Biochemist: The target is the coenzyme Q-binding protein COQ10 START domain-containing protein from Alphaproteobacteria.

Target sequence: MDFPAFTAEQLFAMVADIEGYPAFMPGCVAARVLERRADGSWLVDNVFGFGPLRSRFRSTARFAAPEWLEIVSQDGPWRRFALRWSFTPEGAGCRVDAEVTVEFRSALLAALARTGLPAAEPRIVRAFEERARRLYAGPPEDTP

Starting minibinder sequence: GEPRTVKVIFDKDTGKLRPIVSEGDVPFDDEDDDNIIVLVLRRDPKTGEFTLETNDPEVKKNYHEYKFMLYFLFQLYFN

In silico complex, binder last:
């Protein structure tokens, strides 16, 4: 998705604020950085929820500012979950890509997920766009 | 409201998954075929709590993960 009014640095900074995700990320109930390591990676404790159900897992965030960051987890309902954000300058603005990769522990889990996961990336990018407009857009809409 | 039941039949050999969604109770018909996994997710209309019934030992060991995934996928797929 293209953001003609925002730089890669601005959008990277927003996505790197992982503890802010509960305010806008679909399904995210809580996110807390447990440790900021010497190599620059962060250990994060996450809670996601849908309806009455909750899932808690830990992830590691790795950063290459302002070009990309990657969030990886291996202790949720998956063998490996990875969310990669990439920021490509385009003119005065930026193209943002969010890629979700999930490897499941069983063929049954993979079959269940193939039914429901194709729409996740657009939802994440749309939530991201709304957040960026709130953080970096100018004053509120015109007052009559 | 009406109780909702999601039954899933999964064939381990083909990788095919067949969901059955009903507003009434769906019987758990245990398949005596080693290659068939059956899951039945039921919502108690009085408490709103979900229960999962299955014939597969690995699903039983990971009961909460499978409950979470079925609920999530049912809401996304059928809502």

Structural biologist: All structures here are computed rather than measured, as is every judgment that binding rises, falls or holds.

Biochemist: Does the binder substitution K67L bring about stronger predicted binding than the starting design's?

Structural biologist: No, predicted binding is about the same. In the binder's second helix, lysine only grazes target L53, whereas leucine rests against it. Binder L73 also reaches target T115. The added hydrophobic contact brings no clear benefit, so the starting design remains the running best.

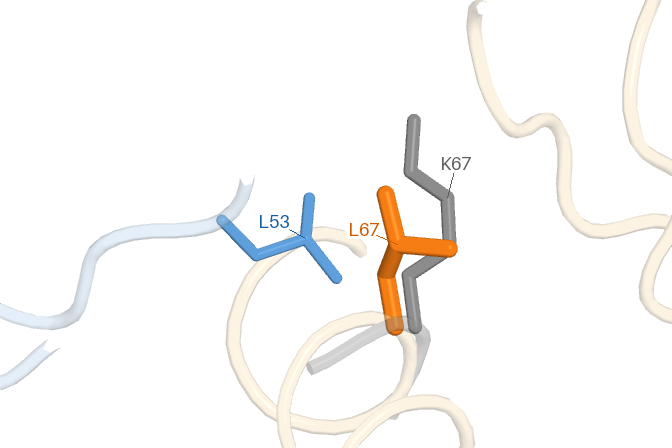
K67L beside target L53, with the old side chain gray, the new one orange and target residues blue. Each close-up shows one of several predicted models, with close polar atoms joined by dashes; only those that persist from model to model count as bonds in the text.

Biochemist: Claim: the L76D mutant and the running best are predicted to bind about equally. True or false?

Structural biologist: True. Further along that helix, leucine hardly reaches target R123, while aspartate forms a salt bridge with it. Binder F50 also meets target L53, and binder H64 hydrogen-bonds to the backbone of target R54. The cost of taking water away from the charges may offset these gains. L76D is not kept.

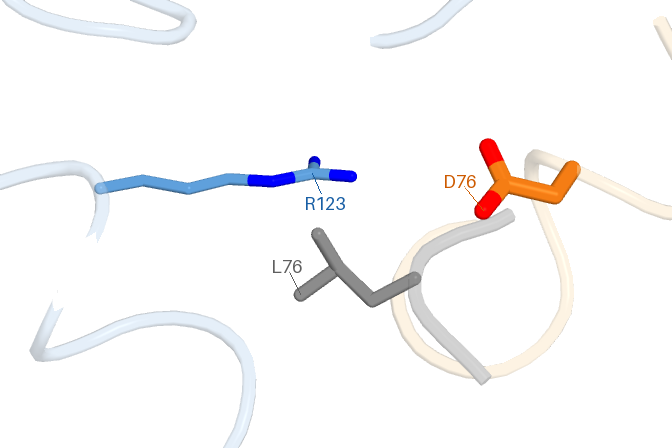
L76D near target R123, with the old binder laid onto the new pose.

Biochemist: Is I37V+F68V+M69L expected to bind less well than the running best?

Structural biologist: No, comparable binding is expected, though the mutant's placement is too uncertain to read contacts from. Originally, I37 in the binder's third strand touches target L108. In the second helix, F68 lies against target F50, L53, R54 and S55, and M69 against target F104. The replacements stay hydrophobic, but their separate effects are unknown, and none is kept.

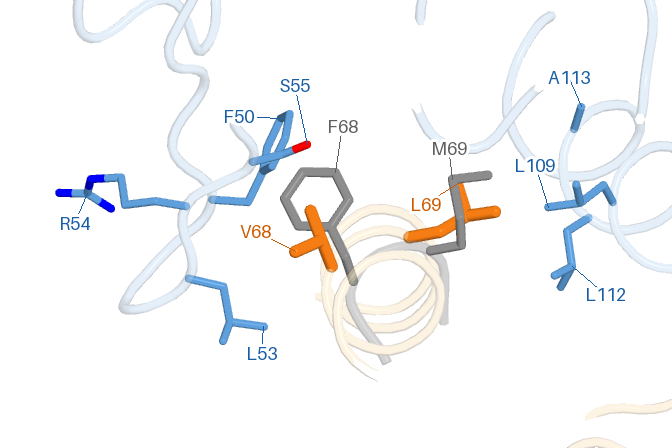
F68V+M69L with target F50, L53, R54, S55, L109, L112 and A113.

Biochemist: Would F10L tighten or loosen the predicted grip on the target?

Structural biologist: Loosen it, so phenylalanine stays. From the binder's first strand, F10 covers A107, L108 and A111 on a target helix. Alanines leave room for a broad ring, which leucine may fill less well. That is an inference, since the mutant has no reliable modelled position.

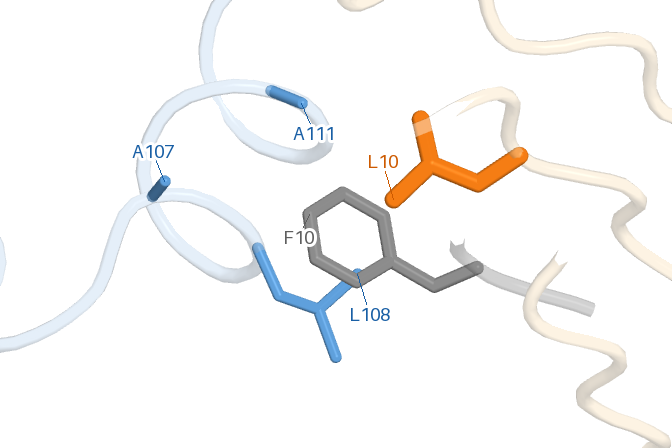
F10L with target A107, L108 and A111.

Biochemist: Does M69A cost us anything in predicted binding?

Structural biologist: No, it holds about level. Methionine reaches target F104, while alanine only brushes target L109, and binder F50 gains contact with target L53. The long side chain seems dispensable in this design, but the running best is unchanged.

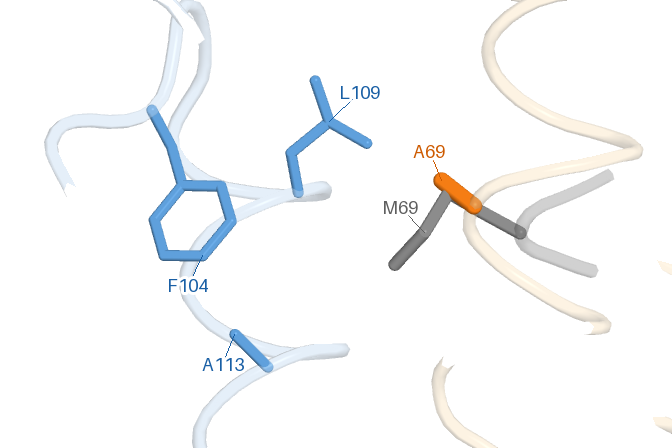
M69A with target F104, L109 and A113.

Biochemist: Does Y71A bring about stronger predicted binding than the running best's?

Structural biologist: Yes, stronger binding is predicted. This second-helix tyrosine lies across target F50, G51, P52 and L53, whereas alanine just skims F50 and L53. Binder F68 and F72 lose contact with target F50, but the binder's own F50 now meets target F50 and L53, and binder K67 settles against target L53. Removing the ring plausibly lets its neighbors fit this hydrophobic patch better. Y71A becomes the running best.

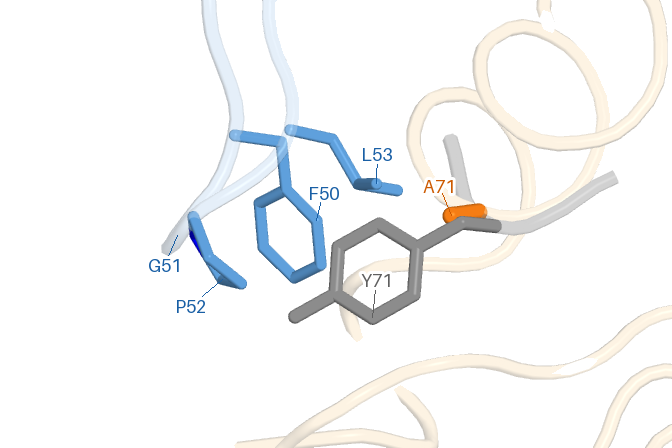
Y71A with target F50, G51, P52 and L53.

Biochemist: Claim: adding K67L to this running best leaves predicted binding about equal. True or false?

Structural biologist: False; the mutant is predicted to bind worse. Lysine's hydrocarbon stem already contacts target L53 here, so leucine adds little. Binder L70 gains target L112, but binder F50 loses target P52 and binder F78 loses target F50. The effect of K67L evidently depends on its surroundings, and it is set aside.

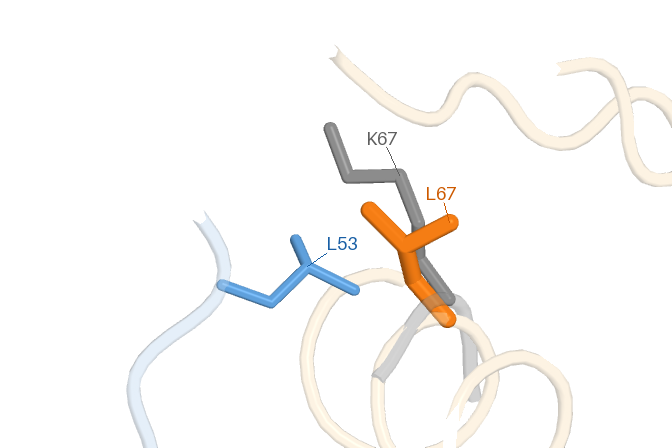
K67L beside target L53.

Biochemist: Is A71F expected to bind less well than the running best?

Structural biologist: Yes, weaker binding is predicted. Phenylalanine presses against target F50 and L53, which alanine only skims, but binder F78 loses target F50. Both tyrosine and phenylalanine fare worse than alanine, suggesting that the trouble is ring bulk rather than tyrosine's hydroxyl. Alanine stays.

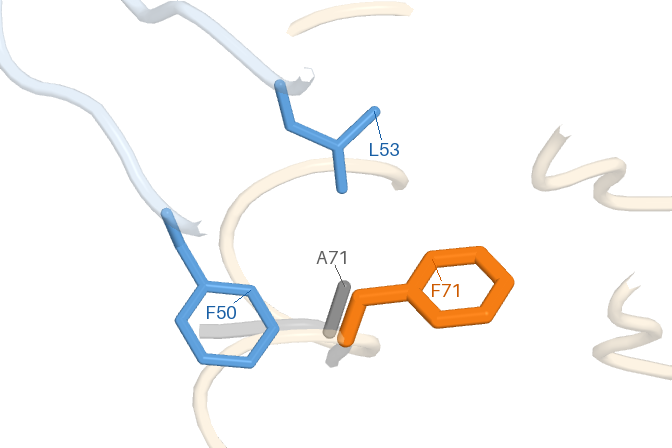
A71F with target F50 and L53.

Biochemist: Would L70R tighten or loosen the predicted grip?

Structural biologist: Loosen it. This second-helix leucine lightly touches target L112, while arginine lies against target L53 and the binder shifts. Binder F68 trades target F48 and G49 for P77, and binder K67 loses target L53, although binder M69 gains target L112 and binder F74 gains target F50. A charge may be awkward among these leucines. L70 is retained.

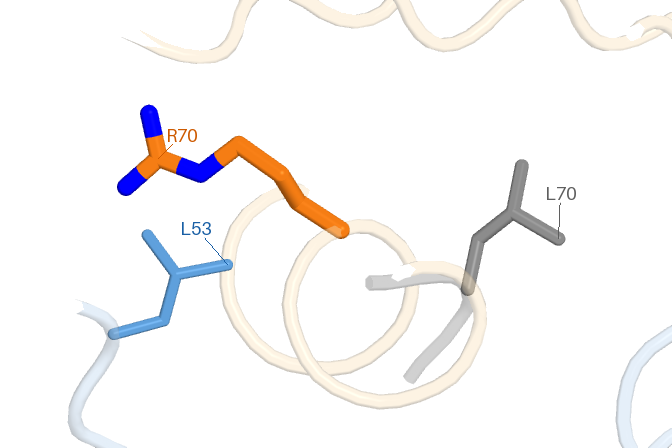
L70R beside target L53, with the old binder laid onto the new pose.

Biochemist: Does R4Y+E65D+M69L cost us anything in predicted binding?

Structural biologist: Yes, some is lost. Binder position 4, in a loop, has no consistent target contact either way. In the second helix, aspartate keeps E65's contact with target P77 but loses its salt bridge to target R105. Leucine only brushes target L109, whereas M69 lies against target P77 and L109. Binder L76 gains target A120, and binder Y77 hydrogen-bonds to the backbone of target T115, but binder F50 and F78 lose target P52 and F50, respectively. No single substitution can be blamed, and all are dropped.

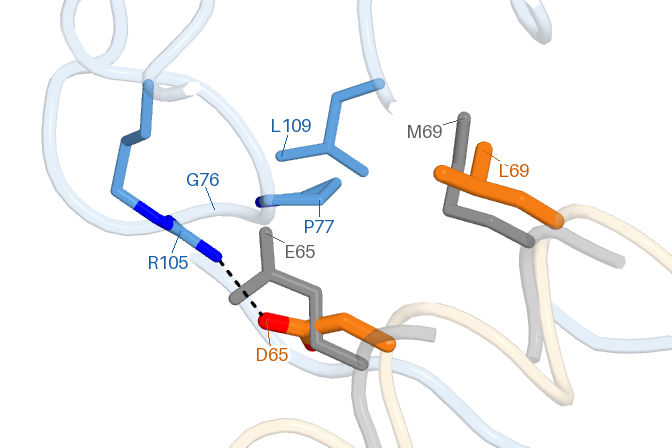
E65D+M69L with target G76, P77, R105 and L109.

Biochemist: Does L39Y bring about stronger predicted binding than the running best's?

Structural biologist: No, predicted binding weakens. L39, in the binder's third strand, nestles against target L108. A larger ring with a polar tip may fit that spot poorly, though the mutant cannot be placed with enough confidence to tell. Leucine stays.

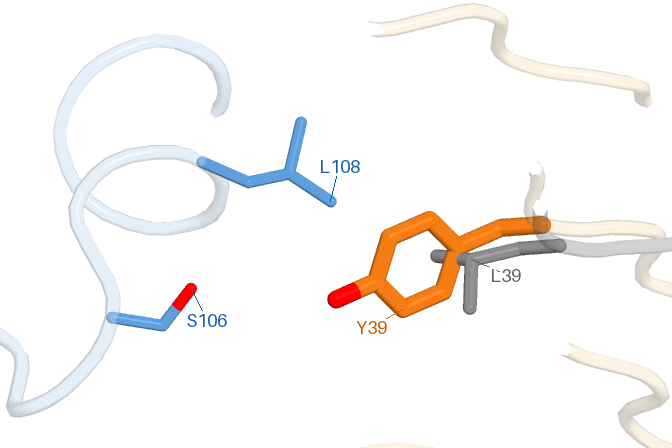
L39Y with target S106 and L108.

Biochemist: Claim: L17R+V59F+A71K and the running best are predicted to bind about equally. True or false?

Structural biologist: False; predicted binding is far worse, with no trustworthy arrangement of the complex. Beforehand, L17 in the binder's second strand contacts target A111 and L112, V59 in its first helix grazes target L108, and A71 skims target F50 and L53. Adding charge and bulk beside these hydrophobic surfaces could explain the drop, but the effects cannot be separated. None is carried forward.

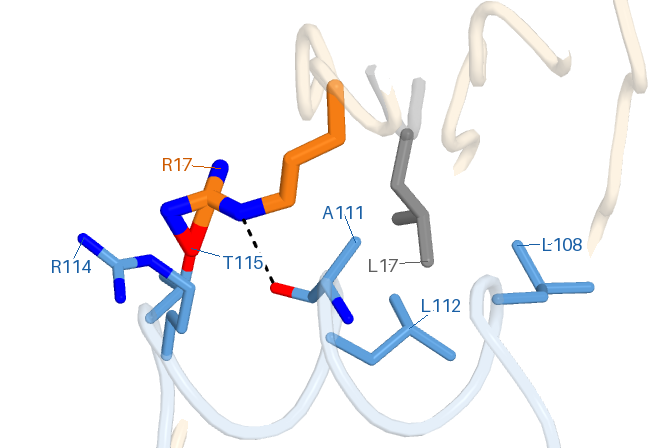
L17R with target L108, A111, L112, R114 and T115.

Biochemist: Is E65P+K67L+Q75S expected to bind less well than the running best?

Structural biologist: No, better binding is expected. All three sit in the second helix. Proline gives up the salt bridge to target R105, keeps target P77 and adds target L109. Leucine maintains the contact with target L53, as serine does with target F50. Binder M69 moves from target L109 to L112, binder L70 also meets L112, and binder A71 closes on target F50. Binder F50 and F78 again lose target P52 and F50, so those losses alone cannot explain the earlier setbacks. Proline often suits the start of a helix, but credit belongs to the combination, which becomes the running best.

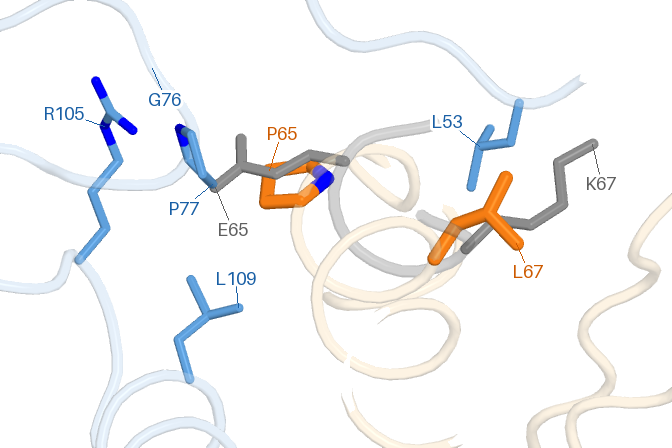
E65P+K67L with target L53, G76, P77, R105 and L109.

Biochemist: Would L76Y tighten or loosen the predicted grip?

Structural biologist: Loosen it greatly. In this design, binder L76 lies along G116, A119, A120 and R123 of a target helix. Tyrosine keeps only a glancing contact with R123, and binder A71 loses target F50. The rigid ring probably cannot settle onto that surface, so it is discarded.

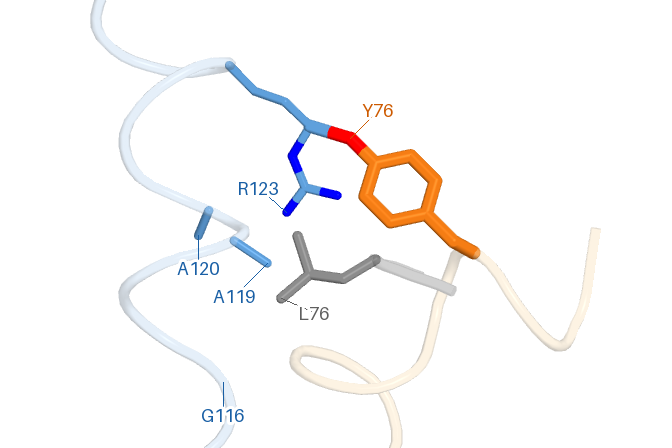
L76Y with target G116, A119, A120 and R123.

Biochemist: Does F68N cost us anything in predicted binding?

Structural biologist: No, it roughly holds, although the binder shifts. Phenylalanine contacts target F48, F50, L53 and S55. Asparagine instead hydrogen-bonds to target S55, including through the backbone, and touches target P77. Binder P65, L67 and A71 lose target P77, L53 and F50, respectively, while binder F50, M69 and A71 gain target P52, L109 and L53. Polar bonds and rearranged packing seem to compensate for the ring. The running best keeps F68.

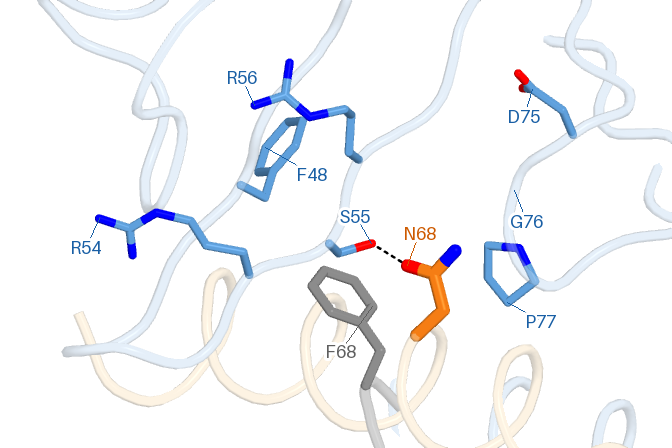
F68N with target F48, R54, S55, R56, D75, G76 and P77.

Biochemist: Does L76M bring about stronger predicted binding than the running best's?

Structural biologist: Yes, stronger binding is predicted, and L76M is kept. Methionine gives up leucine's contact with target G116, retains A119, A120 and R123, and adds a backbone hydrogen bond with R123. Binder M69 also regains target L109. A flexible, unbranched chain may follow this helix surface more easily than leucine or tyrosine can.

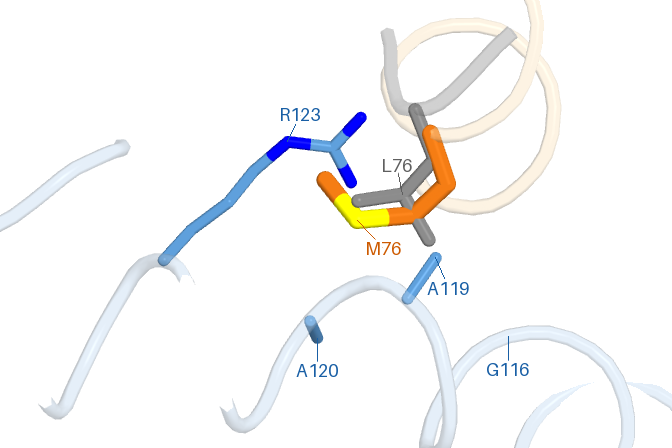
L76M with target G116, A119, A120 and R123.

Biochemist: Which design comes out best overall?

Structural biologist: The one carrying E65P+K67L+Y71A+Q75S+L76M. It is predicted to bind far better than the starting design, with a confidently modelled interface.

Final sequence: GEPRTVKVIFDKDTGKLRPIVSEGDVPFDDEDDDNIIVLVLRRDPKTGEFTLETNDPEVKKNYHPYLFMLAFLFSMYFN

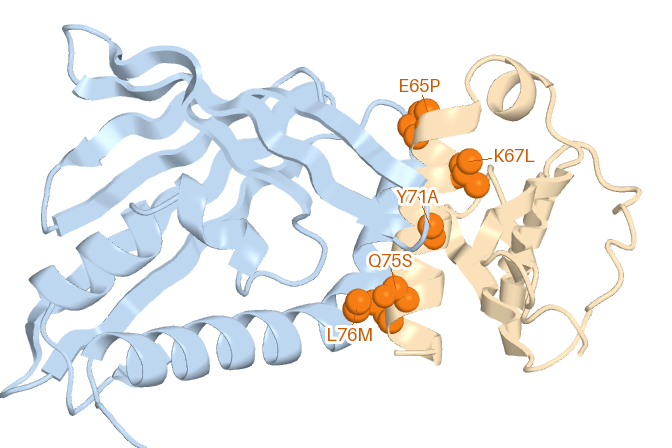
The whole final complex, with the target pale blue, the binder pale orange and side chains that differ from the start as orange spheres.

Biochemist: What does this target want from a binder?

Structural biologist: The predictions favor a mostly hydrophobic face with carefully sized side chains. From the binder's strands, V8, F10, L17, I37 and L39 cover target A107, L108, A111 and L112. Phenylalanine is preferred to leucine at 10, and leucine to tyrosine at 39.

The binder's second helix carries most of the rest. Y66 hydrogen-bonds to target S106 and lies against L108 and L109, while binder M69, L70, F72 and L73 continue along that target helix. Binder F50, L67, F68 and A71 meet the patch around target F50 and L53. The predictions favor small alanine at 71 and flexible methionine at 76, against target A119, A120 and R123. Proline at 65, leucine at 67 and serine at 75 are supported only as a set. Position 68 tolerates asparagine, and 69 tolerates alanine in the starting design.

They argue against aromatic rings at 71 and 76, arginine at 70, and the combination L17R+V59F+A71K. Salt bridges to target R105 or R123 appear optional; a close hydrophobic fit seems to matter more.